# Editing a minibinder against Aspergillus translationally-controlled tumor protein homolog

The target is the translationally-controlled tumor protein homolog from Aspergillus.

Target sequence: MYVYKDVLTGAKLFVDLSPITEVDGFVYEVECPKEVDILETFNLQPVEMDKDSYHNYTRKYLRHLSHHLLSKSDNREEVLAFGKSFDAYVKDKVLPHFDDFEPVWFKGESKMVLLIGKRDDGTLYLKYWKHGLEREEVEEENERDEWEFKYGKYGSHHEEEEDDDDDEN

Starting binder: QRPLTEEEKAKKLKLFKQLAEVMLEVNGQPVNDKGEVEWLQDAEPGEYSEQEAELVRQAIEEVLAAQ

Folding the sequences together gives this model.
Amino acid sequence: MYVYKDVLTGAKLFVDLSPITEVDGFVYEVECPKEVDILETFNLQPVEMDKDSYHNYTRKYLRHLSHHLLSKSDNREEVLAFGKSFDAYVKDKVLPHFDDFEPVWFKGESKMVLLIGKRDDGTLYLKYWKHGLEREEVEEENERDEWEFKYGKYGSHHEEEEDDDDDEN
Amino acid sequence: QRPLTEEEKAKKLKLFKQLAEVMLEVNGQPVNDKGEVEWLQDAEPGEYSEQEAELVRQAIEEVLAAQ
């Protein structure tokens, strides 16, 4: 499995245990697993933002992200093209429908403000900025088990019911 | 905060100029009616050191002068 990390802070935000859809070439929409709480599973808290406050914050976020991208590649034209696309997406796809989304923060160290959306069938999802993410393979079985537990993927196996013995052997 | 070396200042100034160009193209107005740099007014406390804030102001000044 792959973990997706905030490129600015290194925070582990989500894993590919639920559907991830790339939208418009620069947004990942991550589906919330069924029967789990989206805020708890993704370690989020609601934020009080109106449309203008959200827009201002996305411009602050773009500054941080652009600074990061420029420090790595020195490719001004690519960063400018990203910045225009980011701002256009916010203005054209988010702000006109802002009341349909819920802005949330990652409780850990992240500068990305996220949006909770709802599909027509009631399924919740999160919008993450693709260029603010870096993915890494999860190598440790212990970490993989923790993520599976969070996503409700922990087994309904009855091995734990069978094992009543707590001895050291 | 320790003083930046001249090499560190030059590197930061170059990045801040590139960033100012990006933000000017996207936002259109890096300075308010009082001549204050908008991104510094919107910055979190401690986001920029005094040396960095001066380099940001210098970067914006140079980018606007090149217009």

All structures and binding effects described here are computed predictions, not measurements.

## The first helix and its hydrophobic contacts

The first variant changes binder Leu15 to Tyr and Ala43 to Ile, and it scores below the starting design. Leu15, in the first helix, originally rests against target Leu70 and Ser71, while Ala43, in a loop, only grazes target Arg63. The edited binder cannot be placed reliably on the target, so there are no new contacts to interpret and neither edit can be singled out. The starting design remains the current lead.

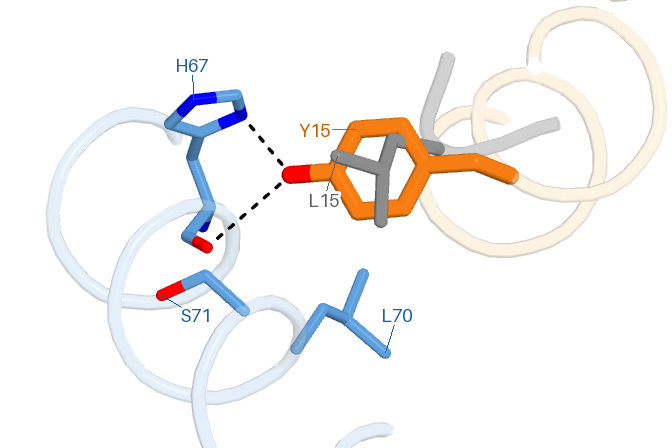
Binder Leu15 to Tyr near target His67, Leu70 and Ser71, with the old side chain gray, the new one orange and target residues blue. Each close-up shows one of several predicted models, with close polar atoms joined by dashes; some don't hold up in repeat predictions, and the text doesn't count them.

Changing Glu21 to Tyr, further along that helix, is predicted to stabilize the complex. The glutamate forms a salt bridge with target Arg76. The tyrosine instead lies against Arg76 and Leu80 and hydrogen bonds to target Glu77. Its broad ring and polar tip plausibly suit this mixed surface, even though binder Glu25 loses its salt bridge to target Lys84. This variant becomes the current lead.

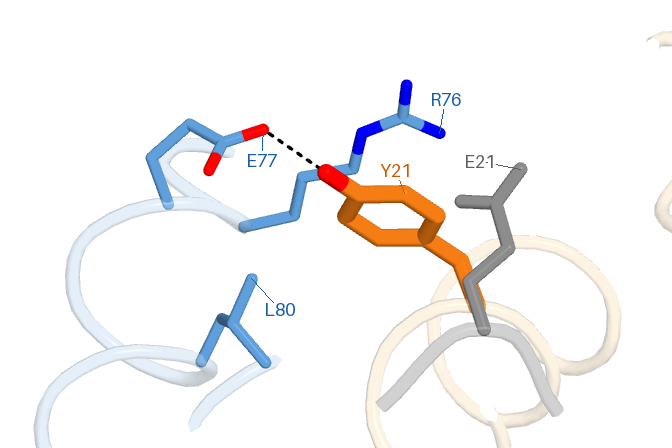
Binder Glu21 to Tyr, with target Arg76, Glu77 and Leu80.

With Tyr21 to Gly and Val26 to Gly together, computed binding goes down sharply. Position 21 keeps only a faint contact with target Arg76. Position 26, which sat against target Gly83, Lys84 and Asp87, now just brushes Leu80 and Lys84. A new salt bridge from binder Glu25 to Arg76 does not compensate. Glycine removes packing surface and tends to loosen helices, so either edit could contribute. Both are dropped.

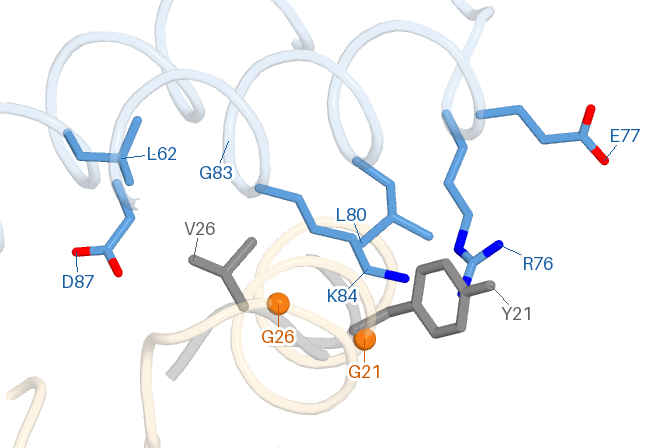
Binder Val26 to Gly and Tyr21 to Gly, with target Leu62, Arg76, Glu77, Leu80, Gly83, Lys84 and Asp87.

Next come Gln18 to Ile and Val22 to Phe, and the modelled interaction gets much weaker. In the current lead, these helix residues meet target Leu70 and Arg76 (Gln18) and Val79 and Leu80 (Val22). The variant has no dependable bound arrangement. Phenylalanine might crowd the space that valine fills, but the paired edits cannot establish that, and neither is kept.

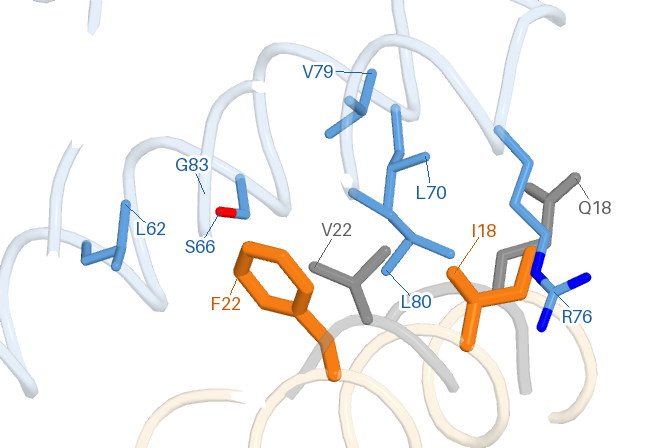
Binder Val22 to Phe and Gln18 to Ile, with target Leu62, Ser66, Leu70, Arg76, Val79, Leu80 and Gly83.

## The helix's edges and the loop beyond it

Gln29 to Arg leaves computed binding essentially unchanged. This residue sits in the loop after the first helix, and neither side chain makes a lasting contact with the target. The added positive charge apparently finds no partner, and Gln29 stays.

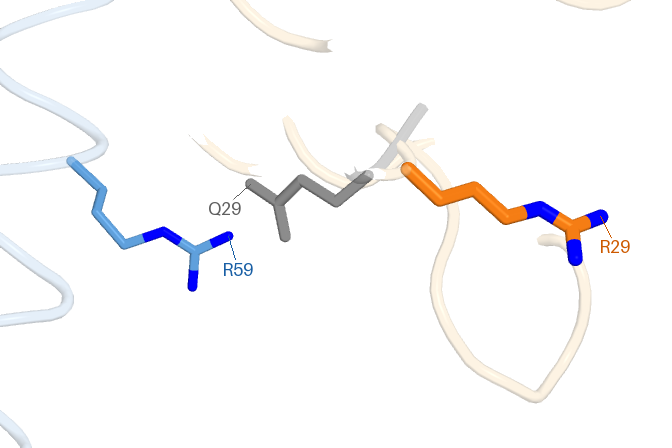
Binder Gln29 to Arg, with target Arg59.

On its own, Gln18 to Ile is predicted to destabilize the complex severely. Isoleucine touches the same target residues as glutamine, Leu70 and Arg76, so the contacts do not explain the drop. One possibility is that a branched, nonpolar side chain fits poorly near charged Arg76 and Asp74. The edit is discarded. Since it is so costly alone, the earlier paired result is no evidence against Phe22.

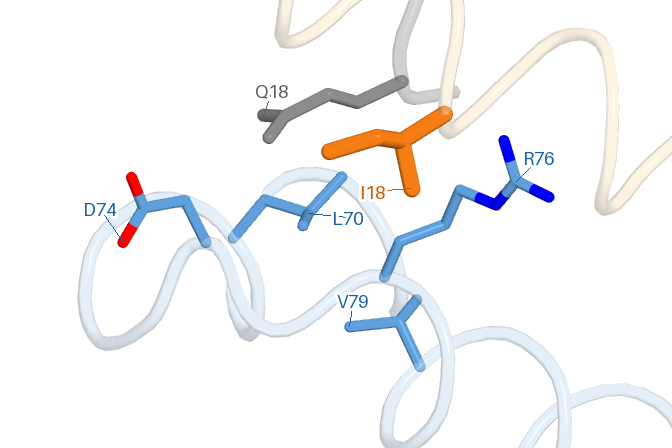
Binder Gln18 to Ile, with target Leu70, Asp74, Arg76 and Val79.

The variant with Glu25 to Val scores far below the current lead. Glutamate reaches from the helix to target Leu80, whereas valine holds no consistent contact. The neighbors suffer too: binder Val22 loses target Val79, and binder Val26 loses Gly83 and Asp87, although binder Met23 picks up Leu62. This suggests that a short, branched residue here changes how the helix sits. Glu25 is retained.

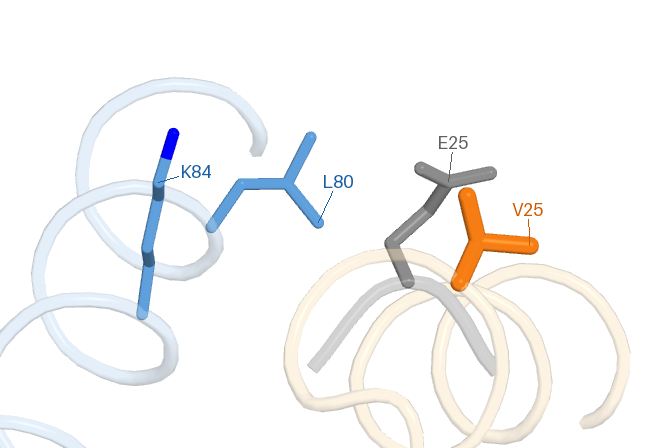
Binder Glu25 to Val, with target Leu80 and Lys84.

## The acidic loop and the hydrophobic patch

Computed binding goes up when the loop residue Glu44 changes to Asp. Glutamate hardly reaches target Lys60, but aspartate forms salt bridges with Lys60 and Lys111. The charge is the same, so the gain probably comes from geometry, with the shorter side chain holding its carboxylate where the lysines can meet it. Asp44 joins Tyr21 in the current lead.

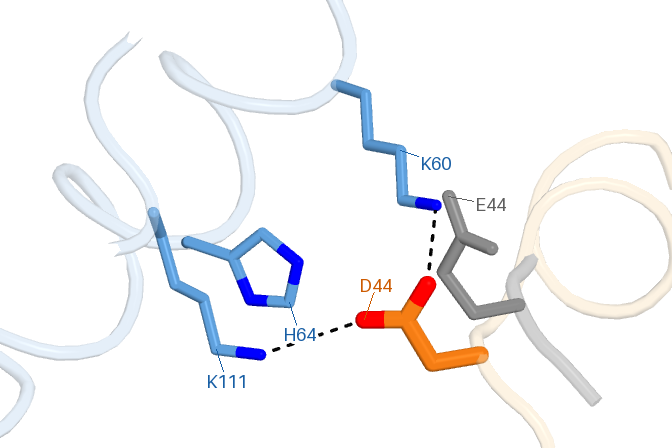
Binder Glu44 to Asp, with target Lys60, His64 and Lys111.

Back on the helix, Val26 to Ile scores about level with the current lead. Isoleucine keeps valine's contacts with target Gly83, Lys84 and Asp87 and extends to Leu62 and Leu80, while binder Gln18 loses touch with Arg76. The site seems to have room for another methylene group without rewarding it. Val26 stays.

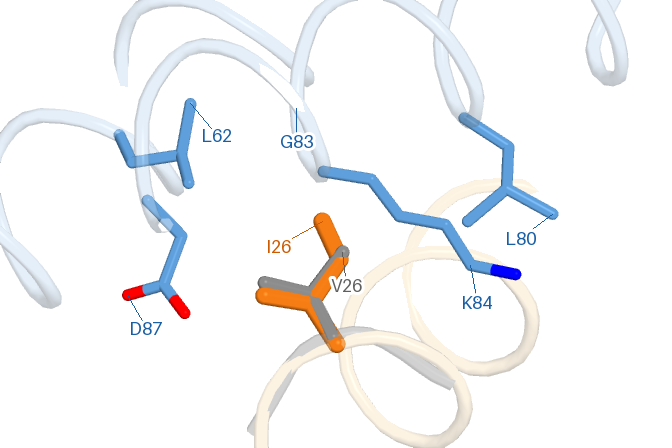
Binder Val26 to Ile, with target Leu62, Leu80, Gly83, Lys84 and Asp87.

Reverting Tyr21 to Glu makes the modelled interaction weaker. The salt bridge to target Arg76 returns, but this position gives up the Leu80 contact and the hydrogen bond to Glu77. New packing by binder Glu25 on target Lys84 and binder Val26 on target Leu62 does not cover the loss. In this background the ring appears to be worth more than the charge pair, so Tyr21 is kept.

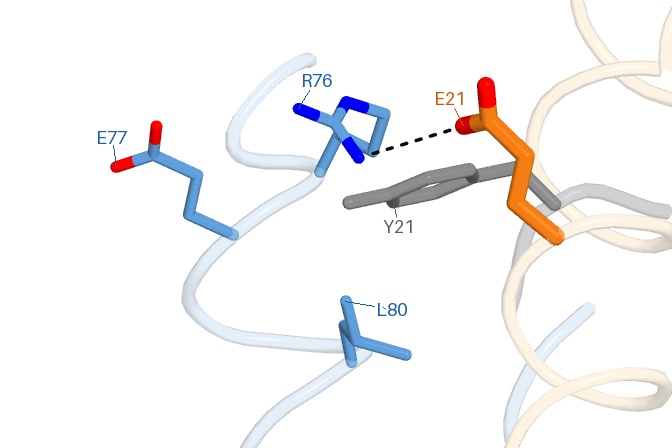
Binder Tyr21 to Glu, with target Arg76, Glu77 and Leu80.

Asp44 to Tyr is predicted to destabilize the complex. The tyrosine hydrogen bonds to target Tyr57 and leans on His64, and binder Glu47 gains a hydrogen bond to His64. However, the salt bridges to target Lys60 and Lys111 disappear. A well-placed negative charge likely suits this basic patch better than a neutral ring, and the current lead keeps Asp44.

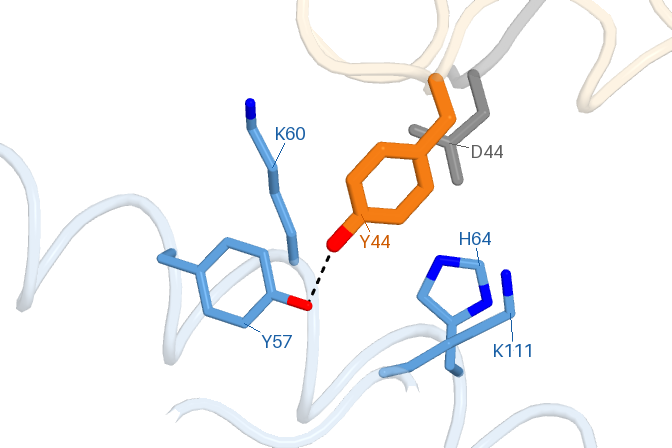
Binder Asp44 to Tyr, with target Tyr57, Lys60, His64 and Lys111.

## Polar contacts along the helix and loop

A variant combining Gln18 to Lys and Asn27 to Gln scores above the current lead. Lys18 preserves the contacts with target Leu70 and Arg76 and adds a salt bridge to Asp74. At the end of the helix, Gln27 still lies against target Arg59 and now also hydrogen bonds to its backbone. Elsewhere, binder Met23 meets target Leu62 and binder Glu47 hydrogen bonds to target His64. Both edits supply a plausible polar interaction, but their shares cannot be separated. Both are carried forward.

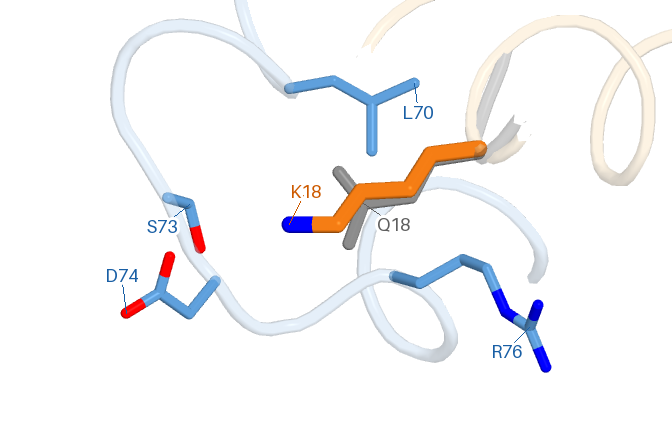
Binder Gln18 to Lys, with target Leu70, Ser73, Asp74 and Arg76.

Computed binding holds about steady with Asp42 to Asn. This loop aspartate has a backbone hydrogen bond with target Lys60 and a salt bridge to Arg63, and asparagine only skims those residues. Meanwhile binder Glu38 gains a salt bridge to target Arg59, Tyr21 settles against target Glu77, and Lys18 leaves target Arg76. The gains may offset the losses. Asp42 remains in place.

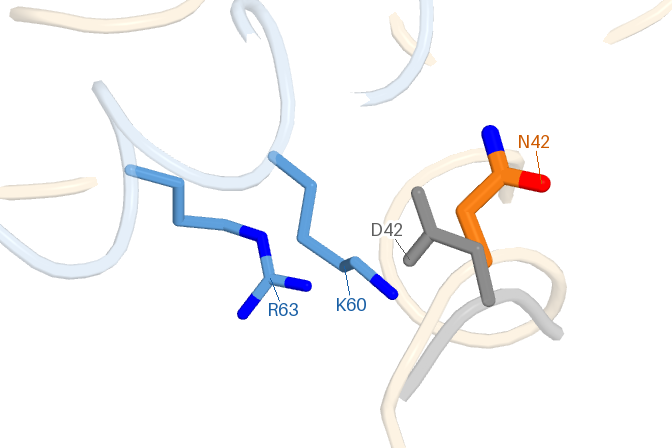
Binder Asp42 to Asn, with target Lys60 and Arg63.

When Glu47 changes to Arg in the same loop, the modelled interaction gets weaker. A salt bridge to target Arg63 and a hydrogen bond to His64 give way to a hydrogen bond with His67. Binder Leu19 and Tyr48 also lose their contacts with Arg63, though Asp42 moves against target Lys60. Putting a positive charge beside Arg63 probably disturbs this cluster, and the edit is not kept.

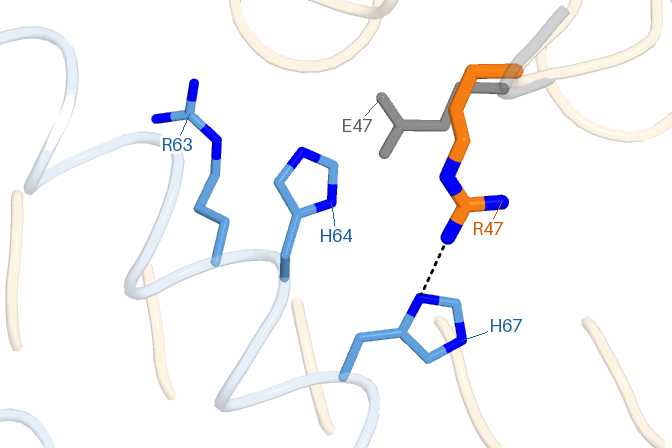
Binder Glu47 to Arg, with target Arg63, His64 and His67.

Tyr21 to Glu together with Gln29 to Lys is predicted to stabilize the complex. Glu21 again trades the ring's contacts for a salt bridge to target Arg76, and Lys29 makes no persistent target contact. Binder Asp42 gains packing against target Lys60, but Lys18 loses Leu70 and Arg76, and Glu47 loses its salt bridge to Arg63.

These contacts do not account for the improvement. The same reversion lowered computed binding before Lys18 and Gln27 were present, and arginine at 29 made no difference, so the result may depend on the combination or the changed background. Both edits enter the current lead.

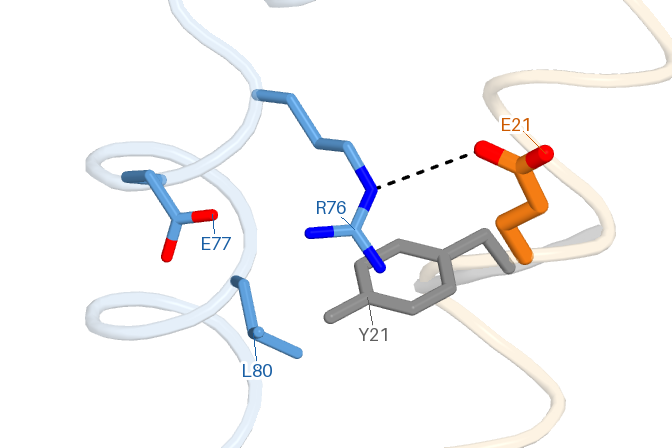
Binder Tyr21 to Glu, with target Arg76, Glu77 and Leu80.

## Either end of the helix's binding face

Gln27 to Phe sends computed binding steeply down. The ring contacts target Arg59, Leu62 and Asp87 but cannot make glutamine's hydrogen bond to the Arg59 backbone. Binder Leu19 loses target Arg63, Met23 loses Leu62 and Glu47 loses its hydrogen bond to His64. Binder Lys18 regains target Leu70, and Glu47 and Tyr48 reconnect with Arg63, but that is not enough. A bulky nonpolar ring likely fits this partly charged site poorly, and Gln27 stays.

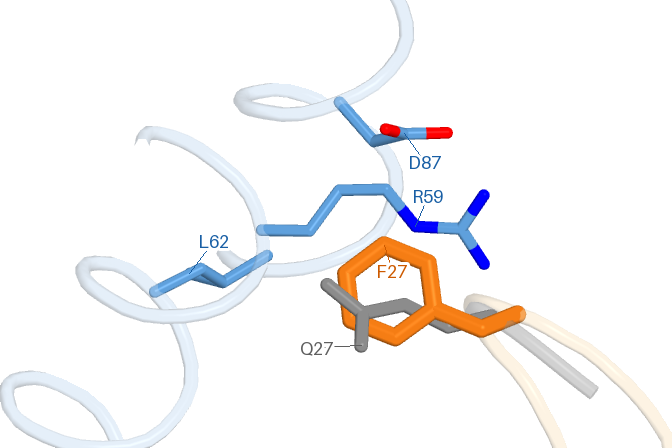
Binder Gln27 to Phe, with target Arg59, Leu62 and Asp87.

Leu15 to Phe leaves the modelled interaction about as strong as before. Both side chains nestle against target His67, Leu70 and Ser71, although binder Leu19 loses target Arg63 in the variant. An aromatic ring thus seems tolerated here, so ring size alone is unlikely to explain the earlier result with Tyr15 and Ile43. Leu15 is kept.

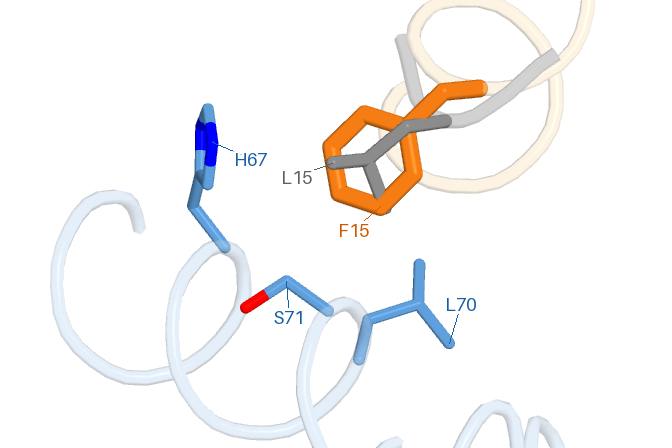
Binder Leu15 to Phe, with target His67, Leu70 and Ser71.

## What this target wants from a binder

The best design overall carries Gln18 to Lys, Asn27 to Gln, Gln29 to Lys and Glu44 to Asp, with position 21 back at its original glutamate. It scores far above the starting design, and its interface is predicted with confidence.

Final binder: QRPLTEEEKAKKLKLFKKLAEVMLEVQGKPVNDKGEVEWLQDADPGEYSEQEAELVRQAIEEVLAAQ

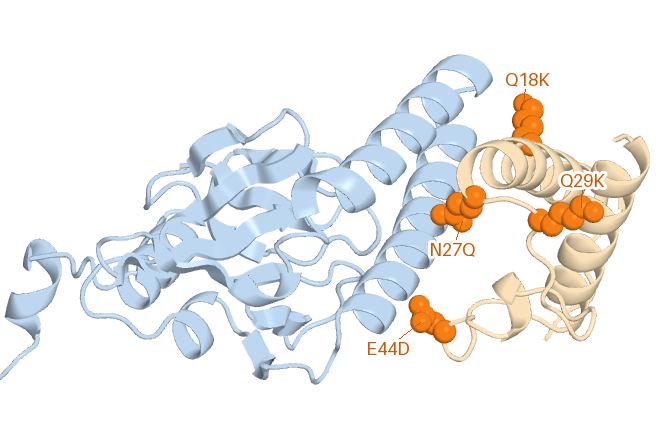
The whole final complex, with the target pale blue, the binder pale orange and side chains that differ from the start as orange spheres.

The predictions favor a helix with a hydrophobic face. Binder Leu15 and Leu19 cover the area around target His67 and Leu70, Met23 meets Leu62 and Arg63, Val22 meets Val79 and Leu80, and Val26 rests on Gly83, Lys84 and Asp87. Extra bulk, as in Phe15 or Ile26, brings no predicted gain. Leu19 and Met23 are never edited, so their importance is inferred from contacts alone.

Along the edges, the predictions favor longer polar side chains: binder Lys18 toward target Asp74, Glu25 against Leu80 and Lys84, and Gln27 at the Arg59 backbone. Position 21, facing target Arg76, takes tyrosine or glutamate depending on the rest of the sequence. Lys29 arrives with that glutamate and has no evident role in contacting the target.

In the loop, the predictions favor acidic residues facing the target's basic surface, especially Asp44 at target Lys60 and Lys111, and Glu47 near Arg63 and His64. Binder Trp39 and Asp42 also engage Arg63, though the charge at 42 appears dispensable.

The edits to avoid are Ile18, Val25, Phe27 and paired glycines at 21 and 26, all with large predicted costs, followed by Tyr44 and Arg47.